# A nanobody against an MpsC domain protein

The starting design is a 120-residue nanobody whose CDR1 and CDR2 loops rest mainly on the target's helices, while CDR3 reaches toward a strand and the N-terminal loop. The target is the Na+-translocating membrane potential-generating system MpsC domain-containing protein of Bacillus sp. SJS. All structures and binding effects here are computed rather than measured, and may be mistaken.

Target sequence: MLFFYRGDRMSKGEMEDIISRLITKWEKEYLGRGPLQVKTSILDHAVLVVLKGVLTPAEQKISETESGLLSVKKIRAELVESGADELKQIVSSATGMEIMSFHTDISTRTGERVMVFLMG

Starting design: QVQLQESGGGLVQAGGSLRLSCAASGSTSGIFRMDWDRQAPGKQRELVATILNGNYTLYADSVKGRFTISRDNAKNTVYLQMNSLKPEDTAVYYCNAKVNRGGLDVDSYWGQGTQVTVSS

A model of the two together, with the target as the first chain:
Amino acid sequence: MLFFYRGDRMSKGEMEDIISRLITKWEKEYLGRGPLQVKTSILDHAVLVVLKGVLTPAEQKISETESGLLSVKKIRAELVESGADELKQIVSSATGMEIMSFHTDISTRTGERVMVFLMG
Amino acid sequence: QVQLQESGGGLVQAGGSLRLSCAASGSTSGIFRMDWDRQAPGKQRELVATILNGNYTLYADSVKGRFTISRDNAKNTVYLQMNSLKPEDTAVYYCNAKVNRGGLDVDSYWGQGTQVTVSS
Repeated sequence: MLFFYRGDRMSKGEMEDIISRLITKWEKEYLGRGPLQVKTSILDHAVLVVLKGVLTPAEQKISETESGLLSVKKIRAELVESGADELKQIVSSATGMEIMSFHTDISTRTGERVMVFLMG
Repeated sequence: QVQLQESGGGLVQAGGSLRLSCAASGSTSGIFRMDWDRQAPGKQRELVATILNGNYTLYADSVKGRFTISRDNAKNTVYLQMNSLKPEDTAVYYCNAKVNRGGLDVDSYWGQGTQVTVSS
């Protein structure tokens, strides 16, 4: 049976899953290790991605001091920012929307990264 | 107003290969995602492979390493190369195109399907 056009509004959740899976793939291929979990939420003008398990135990231990925390944040930011154009392209390709800006940070306490893609 | 025509299905022995094609016509400039889905007798339709603008690809776990989705933009055609076919790959294979209508609204267009039968 063929599905007719319209009426298939589940594409938002499917789109979120596609983004999560592509970002997981990007993490594995370009950073050498994948996160434990990626969850994507599409909002009106933004895509929010939360990645869990992005730090090694060694990085978490180094983060116990203030200077170690800043060092881990800086290194992780540089690694992700080096791929920012490709990450924006992934999200743009999955949503069909232009991505105007990309923002990200990591919590060294929880080993979580947040990515926010702002759409036009 | 996208029309999709699948081709390349048929009968093949286990271990064999087939290449499916999906030619898109009509208002194709808004297509941002093309999928191959399949539906076996008595089962629900399942996503097999996805290709996005920028050639980002995803696959169902059951076909990873055996199937490859690709695209020729000059011909507005998407392909599914199916290798190492198994009897459980027997299904009608459908092409799907997704078009962004503005914001997060997405239209889906389906082809008529092409039968793939893999004999033991």

Numbering runs sequentially along each chain, not by an antibody scheme. In the binder's CDR1, Phe32 covers target residues Ala94 to Gly96, and Arg33 forms a salt bridge with target Glu14. CDR2 lays Leu52, Tyr56 and Leu58 across the helices, its backbone hydrogen-bonded to target Arg21, Lys25 and Ser93. Each variant is made from the best design so far, called the template.

## 1. Tyr56→Leu and Asp107→Asn

Judged against the template, the predicted hold of the Tyr56→Leu, Asp107→Asn variant is neither firmer nor looser. In CDR2, leucine keeps the tyrosine's contact with target Ile90 but gives up Leu22, Gln89 and Ser93. In CDR3, Asn107 lacks the aspartate's hydrogen bond to target Tyr5. The contacts do not explain why these losses cost so little. The template stays.

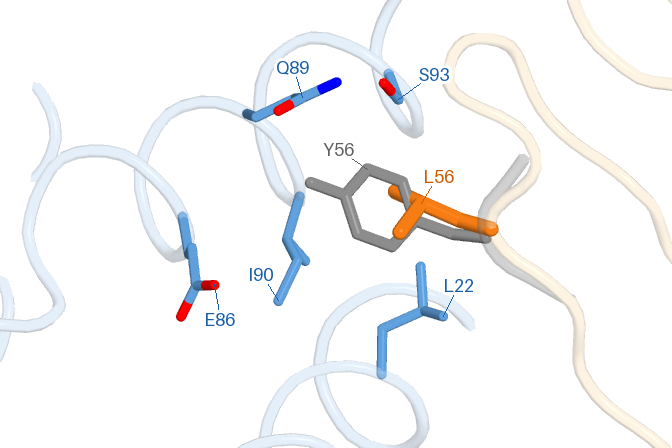
Tyr56→Leu, with the old side chain gray, the new one orange, and target residues including Leu22, Gln89 and Ile90 blue. Only one of the repeated predictions is pictured each time, with dashes for its possible hydrogen bonds; a bond that most other predictions lack is treated as absent in the text.

## 2. Arg33→Asp and Arg101→Glu

Against the template, Arg33→Asp with Arg101→Glu is predicted to lose heavily on binding. Binder Arg33 normally meets target Glu14 and Ile18, while Arg101 in CDR3 lies near the like-charged target Arg9. The variant cannot be placed reliably, so repulsion between Asp33 and target Glu14 is only a plausible cause. Neither mutation is kept.

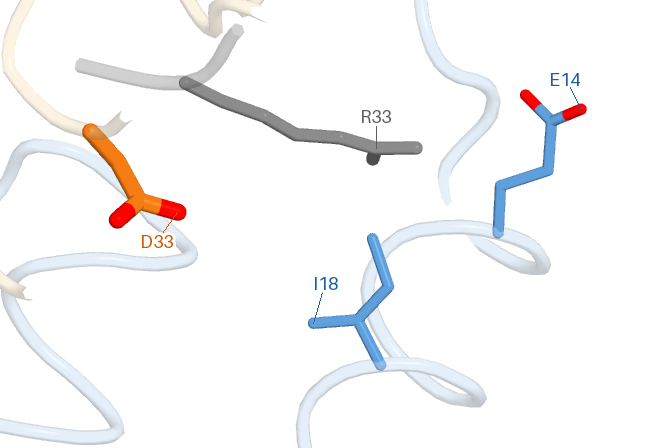
Arg33→Asp with target Glu14 and Ile18.

## 3. Asn100→Lys and Leu104→Ser

Asn100→Lys with Leu104→Ser, both in CDR3, makes predicted binding weaker. Lysine trades a hydrogen bond to the backbone of target Thr95 for contact with Gly96. Serine loses the leucine's contact with target Ile42 and only grazes Met97. Lost nonpolar contact may be responsible, though the two effects cannot be separated. The pair is dropped.

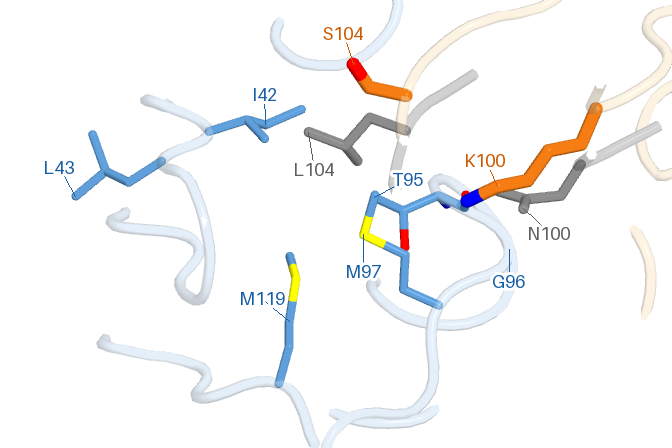
Asn100→Lys and Leu104→Ser with target Ile42, Thr95, Gly96 and Met97.

## 4. Tyr56→Pro and Tyr59→Thr

Modelled binding under Tyr56→Pro and Tyr59→Thr is impaired. In the template's CDR2, Tyr56 spans the target helices and the Tyr59 backbone bonds to target Arg21. No dependable arrangement emerges for the variant, but proline removes the aromatic surface and may distort the loop. The template stands.

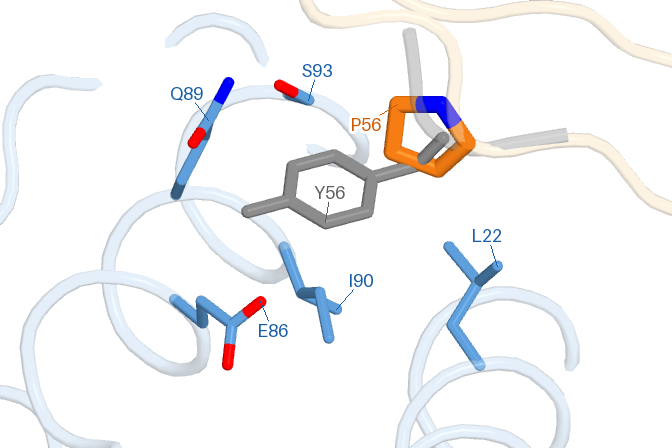
Tyr56→Pro with target Leu22, Gln89, Ile90 and Ser93.

## 5. Leu104→Phe

The Leu104→Phe variant has a firmer predicted hold than the template. Where leucine meets only target Ile42, the phenyl ring also reaches Met15, Val47, Thr95, Met97 and Met119. These residues form a largely hydrophobic pocket, with flexible methionines well suited to an aromatic face, and the larger side chain probably fills it better. This variant becomes the template.

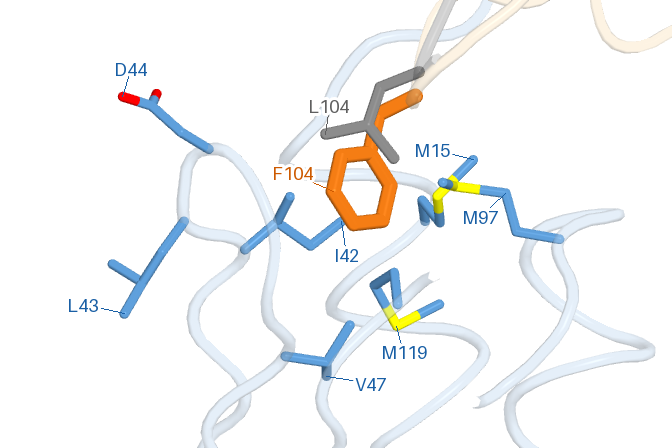
Leu104→Phe with target Met15, Ile42, Val47, Met97 and Met119.

## 6. Leu58→Ile

Against the template, Leu58→Ile is expected to tie on binding. Isoleucine keeps this CDR2 position against target Ile18 and Leu22 but loses Arg21, and the backbone bond from binder Thr57 to target Lys25 disappears. The remaining nonpolar contact seems sufficient. The template keeps leucine.

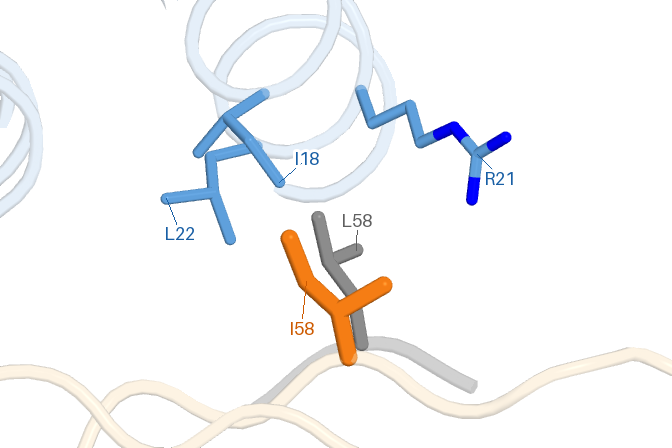
Leu58→Ile with target Ile18, Arg21 and Leu22.

## 7. Leu58→Tyr and Ser108→His

Leu58→Tyr with Ser108→His makes computed binding much weaker. Tyrosine gains a hydrogen bond to target Arg21 but leaves Leu22, and CDR2 loses its backbone bonds to target Arg21 and Lys25. In CDR3, where serine only brushes the target, histidine meets target Arg6 and bonds to Ser11. Added bulk may push the binder's backbone out of register, although neither mutation is tested alone. Both are discarded.

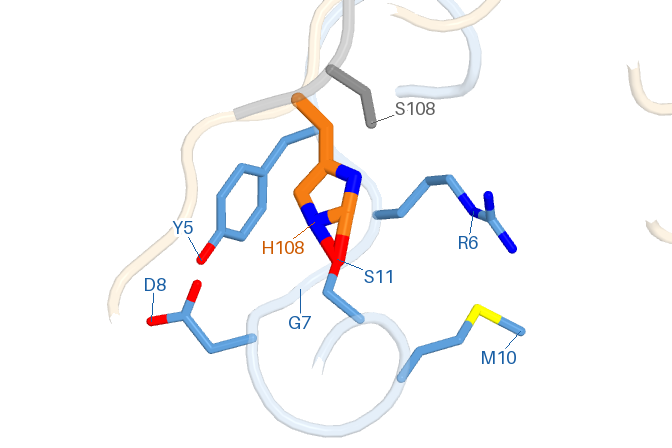
Ser108→His with target Arg6, Asp8 and Ser11.

## 8. Arg101→Gly

Predicted binding under Arg101→Gly is preserved. Glycine removes a positive charge near target Arg9 and makes no lasting contact, while binder Tyr56 gains a hydrogen bond to target Gln89. The repulsion apparently costs little, perhaps because water screens it. Arg101 stays in the template.

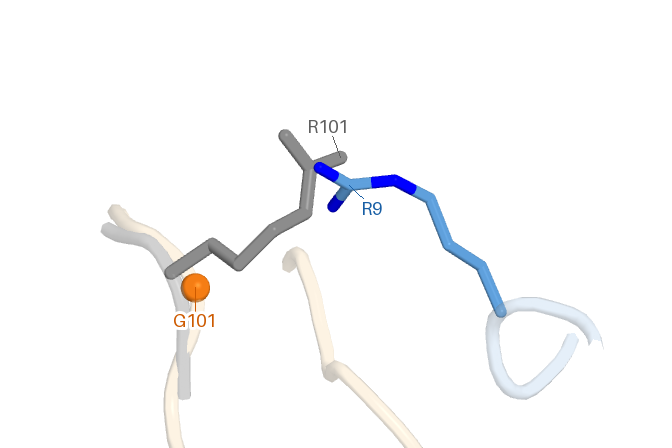
Arg101→Gly with target Arg9.

## 9. Phe104→Ser and Val106→Ala

Judged against the template, the modelled hold of the Phe104→Ser, Val106→Ala variant is far looser. Serine only skims the pocket that phenylalanine fills. Further along CDR3, alanine retains the valine's contact with target Met10 and adds a backbone hydrogen bond to it, so the emptied pocket is the likelier cause. The template is unchanged.

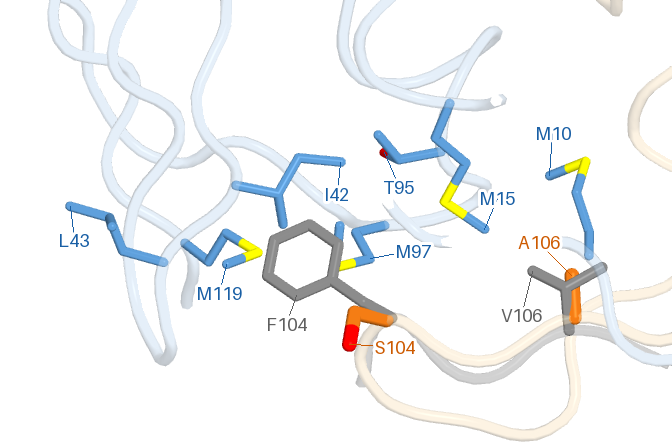
Phe104→Ser and Val106→Ala with target Met10, Met15, Ile42 and Met97.

## 10. Phe32→Tyr and Leu58→Thr

Against the template, Phe32→Tyr with Leu58→Thr is a predicted tie. Tyr32 stays on target Thr95 and Gly96 but leaves Ala94, while Thr58 meets target Ile18, Arg21 and Leu22 as leucine does. A new salt bridge from binder Asp61 to target Arg21 may offset the lost backbone bond to target Lys25. Neither mutation is carried forward.

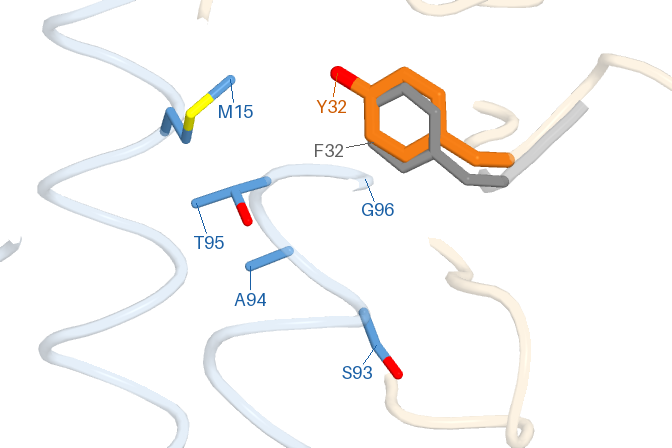
Phe32→Tyr with target Ala94, Thr95 and Gly96.

## 11. Phe104→Tyr

Phe104→Tyr makes predicted binding weaker. The ring still meets target Ile42, Met97 and Met119, adding contact with Lys12 and a hydrogen bond to the Leu43 backbone, but it loses Met15, Val47 and Thr95. Accommodating the hydroxyl seems to draw it away from part of the nonpolar lining, a cost the new bond does not repay. Phenylalanine stays.

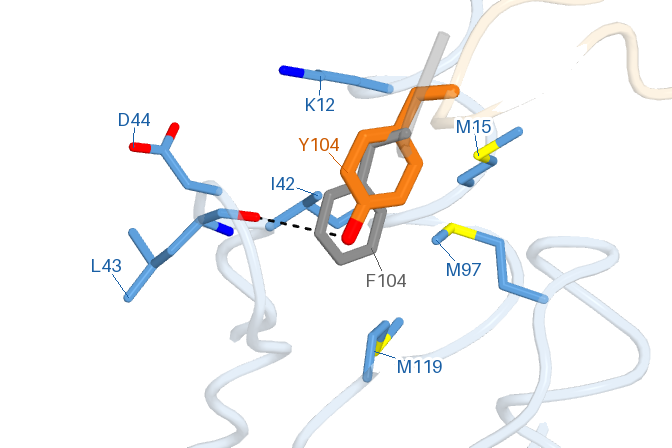
Phe104→Tyr with target Lys12, Met15, Ile42, Leu43 and Met97.

## 12. Asn100→Thr

Computed binding under Asn100→Thr is maintained. Threonine gives up the hydrogen bond to target Thr95 and finds no stable partner, while binder Ser108 gains a backbone bond to target Gly7. The asparagine's bond therefore looks dispensable or easily compensated. The template stands.

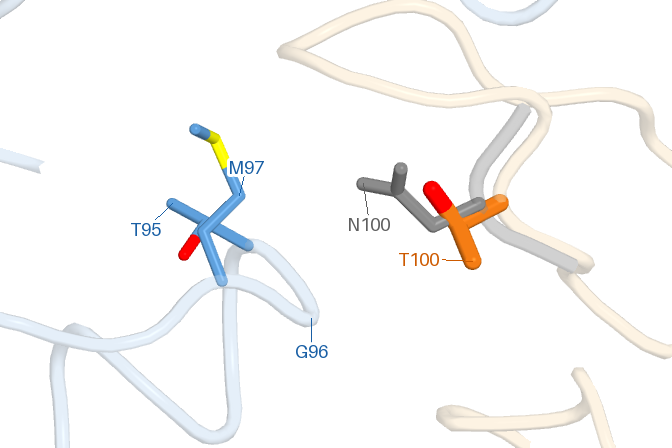
Asn100→Thr with target Thr95, Gly96 and Met97.

## 13. Leu52→Ala

The Leu52→Ala variant is predicted to hold the target about as firmly as the template does. The shorter CDR2 side chain keeps target Ser93 but loses Ala94, and the nanobody shifts. Binder Arg33 leaves target Glu14 and Ile18 for the Ser93 backbone, and binder Asp61 pairs with target Lys25. These exchanges may roughly cancel. Leucine is retained.

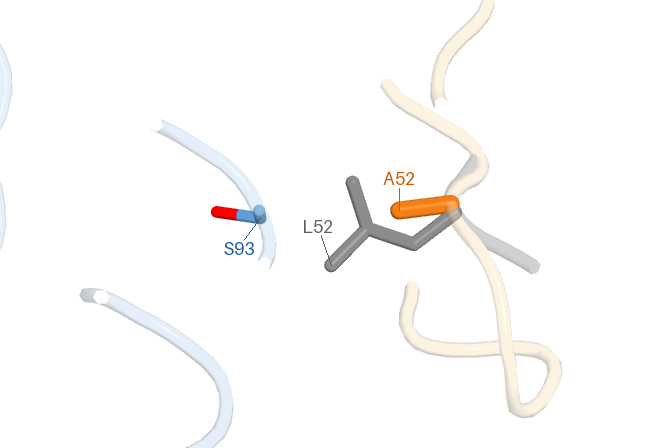
Leu52→Ala with target Ser93, the old binder superimposed on the new pose.

## 14. Phe32→Leu and Asn100→Ser

Against the template, Phe32→Leu with Asn100→Ser is expected to win on binding. Leu32 keeps only target Thr95 from the patch the ring covered, and Ser100 loses the hydrogen bond to that residue. Binder Leu52 now reaches target Leu22, while target Glu14 loses both its salt bridge with binder Arg33 and its unfavorable proximity to binder Asp35. These mixed changes do not clearly explain the gain. Both mutations enter the template.

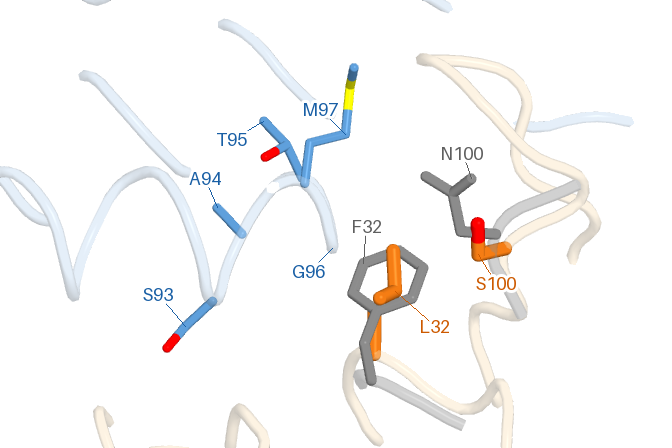
Phe32→Leu and Asn100→Ser with target residues Ser93 to Met97.

## 15. Leu52→Asp and Ser108→Gly

Leu52→Asp with Ser108→Gly makes modelled binding weaker. Aspartate hydrogen-bonds to target Ser93 but abandons Leu22 and Ala94. Glycine keeps the serine's backbone bond to target Asp8 and loses the one to Gly7. A charge beside nonpolar surface and a more flexible CDR3 could each contribute. The pair is dropped.

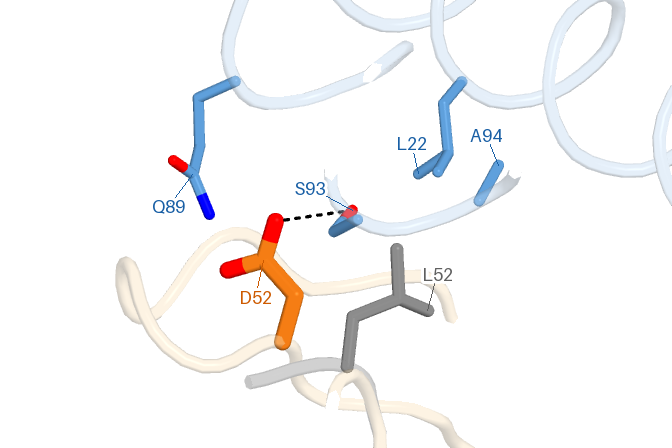
Leu52→Asp with target Leu22, Gln89, Ser93 and Ala94.

## 16. Thr57→Gly and Ser108→Gln

Predicted binding under Thr57→Gly and Ser108→Gln is severely impaired. Gly57 loses the backbone bond to target Lys25, while Gln108 keeps the bond to target Asp8, loses Gly7 and reaches Met10. The nanobody shifts, shedding contacts with target Ile18, Ala94 and Thr95. A slacker CDR2 or crowding at CDR3 may be the cause. Neither mutation is kept.

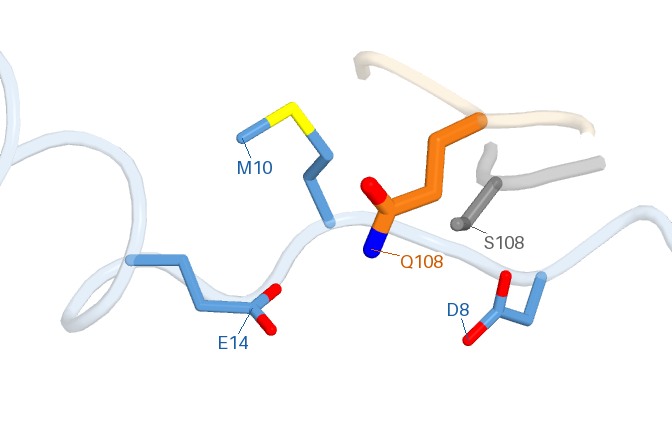
Ser108→Gln with target Asp8, Met10 and Glu14.

## 17. Arg33→Met and Ser100→Arg

Judged against the template, the computed hold of the Arg33→Met, Ser100→Arg variant is firmer. Binder Arg33, by now without its salt bridge, touches only target Ile18, whereas methionine also reaches Met10 and Ala94. Arg100 replaces an idle serine, bonding to the backbone of target Thr95 and lying against Gly96. A better nonpolar match and a longer hydrogen-bond donor may both help. This variant becomes the template.

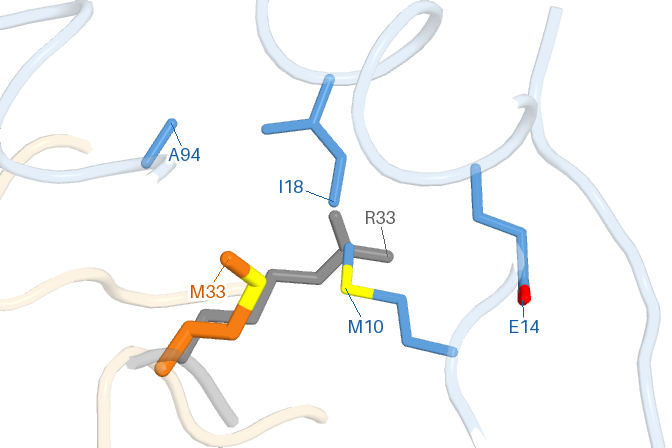
Arg33→Met with target Met10, Glu14, Ile18 and Ala94.

## 18. Tyr56→Lys and Asp107→Tyr

Against the template, Tyr56→Lys with Asp107→Tyr is predicted to lose by a wide margin. Lysine retains only target Ile90, giving up Leu22, Ser93 and the hydrogen bond to Gln89. Tyr107 sits more closely on target Asp8 and Arg9 than aspartate does, but binder Phe104 loses target Val47. Both a charge on the helical patch and a disturbed CDR3 are plausible penalties. The template stays.

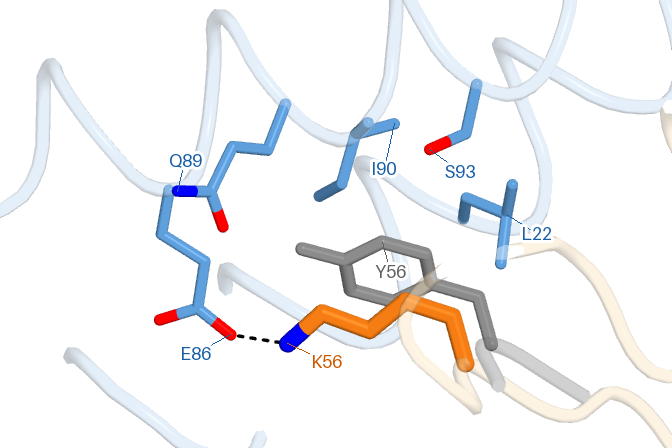
Tyr56→Lys with target Leu22, Gln89, Ile90 and Ser93.

## 19. Arg100→Asn and Asp107→Glu

Arg100→Asn with Asp107→Glu makes predicted binding weaker. Asparagine preserves the hydrogen bond to target Thr95 but loses Gly96, while Glu107, like aspartate, only brushes the target's N-terminal loop. This suggests, without isolating it, that arginine offers more than its hydrogen bond. Neither mutation is adopted.

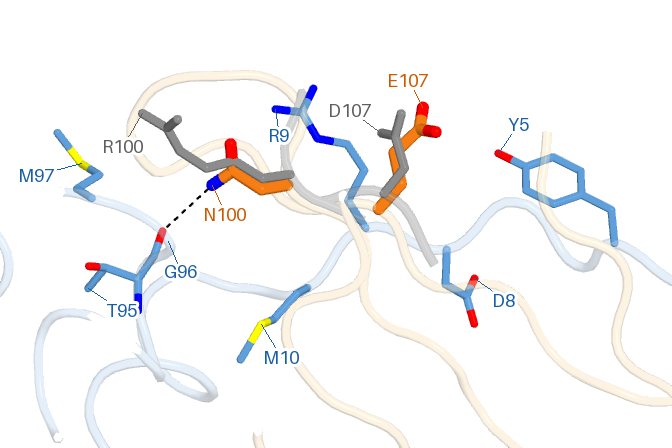
Arg100→Asn and Asp107→Glu with target Asp8, Arg9, Thr95 and Gly96.

## The final design

The best design is variant 17, which differs from the start by Phe32→Leu, Arg33→Met, Asn100→Arg and Leu104→Phe. Its predicted binding is far better than the starting design's, and its interface is modelled with confidence.

Final sequence: QVQLQESGGGLVQAGGSLRLSCAASGSTSGILMMDWDRQAPGKQRELVATILNGNYTLYADSVKGRFTISRDNAKNTVYLQMNSLKPEDTAVYYCNAKVRRGGFDVDSYWGQGTQVTVSS

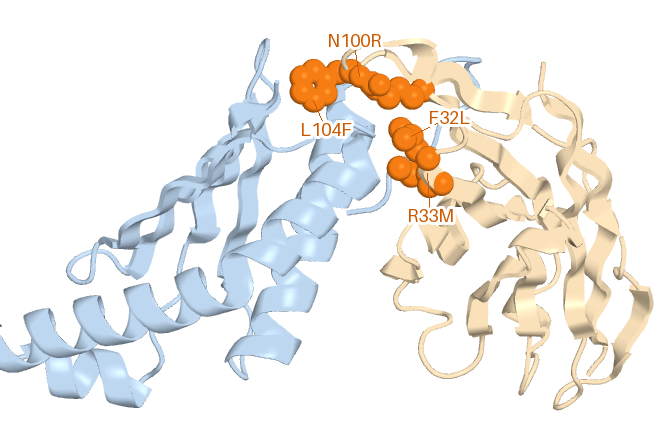
The final complex, with the target pale blue, the binder pale orange and the side chains that differ from the start as orange spheres.

## What the target wants from a binder

The predictions most clearly favor phenylalanine at binder position 104, in the hydrophobic pocket around target Ile42, Val47, Met97 and Met119. Single mutations place it above both leucine and tyrosine, and both variants with serine there fare poorly.

They also favor Leu32 against target Thr95, a nonpolar Met33 among target Met10, Ile18 and Ala94, and a long Arg100 reaching target Thr95 and Gly96. Each arrives with another mutation, so its own share is uncertain.

On the helices, the favored binder has uncharged side chains at 52, 56 and 58 and keeps its CDR2 backbone close to target Arg21 and Lys25. Smaller residues are tolerated: Ala52, Leu56, and Ile58 or Thr58. Along the target's N-terminal loop, binder Val106 and Ser108 supply backbone hydrogen bonds, and every variant replacing Ser108 loses predicted binding.

On the evidence of paired mutations, the predictions argue against an acid at binder position 33 or 52, proline or lysine at 56, glycine at 57 and tyrosine at 58. In general they favor well-fitted nonpolar contact over a new hydrogen bond gained at its expense.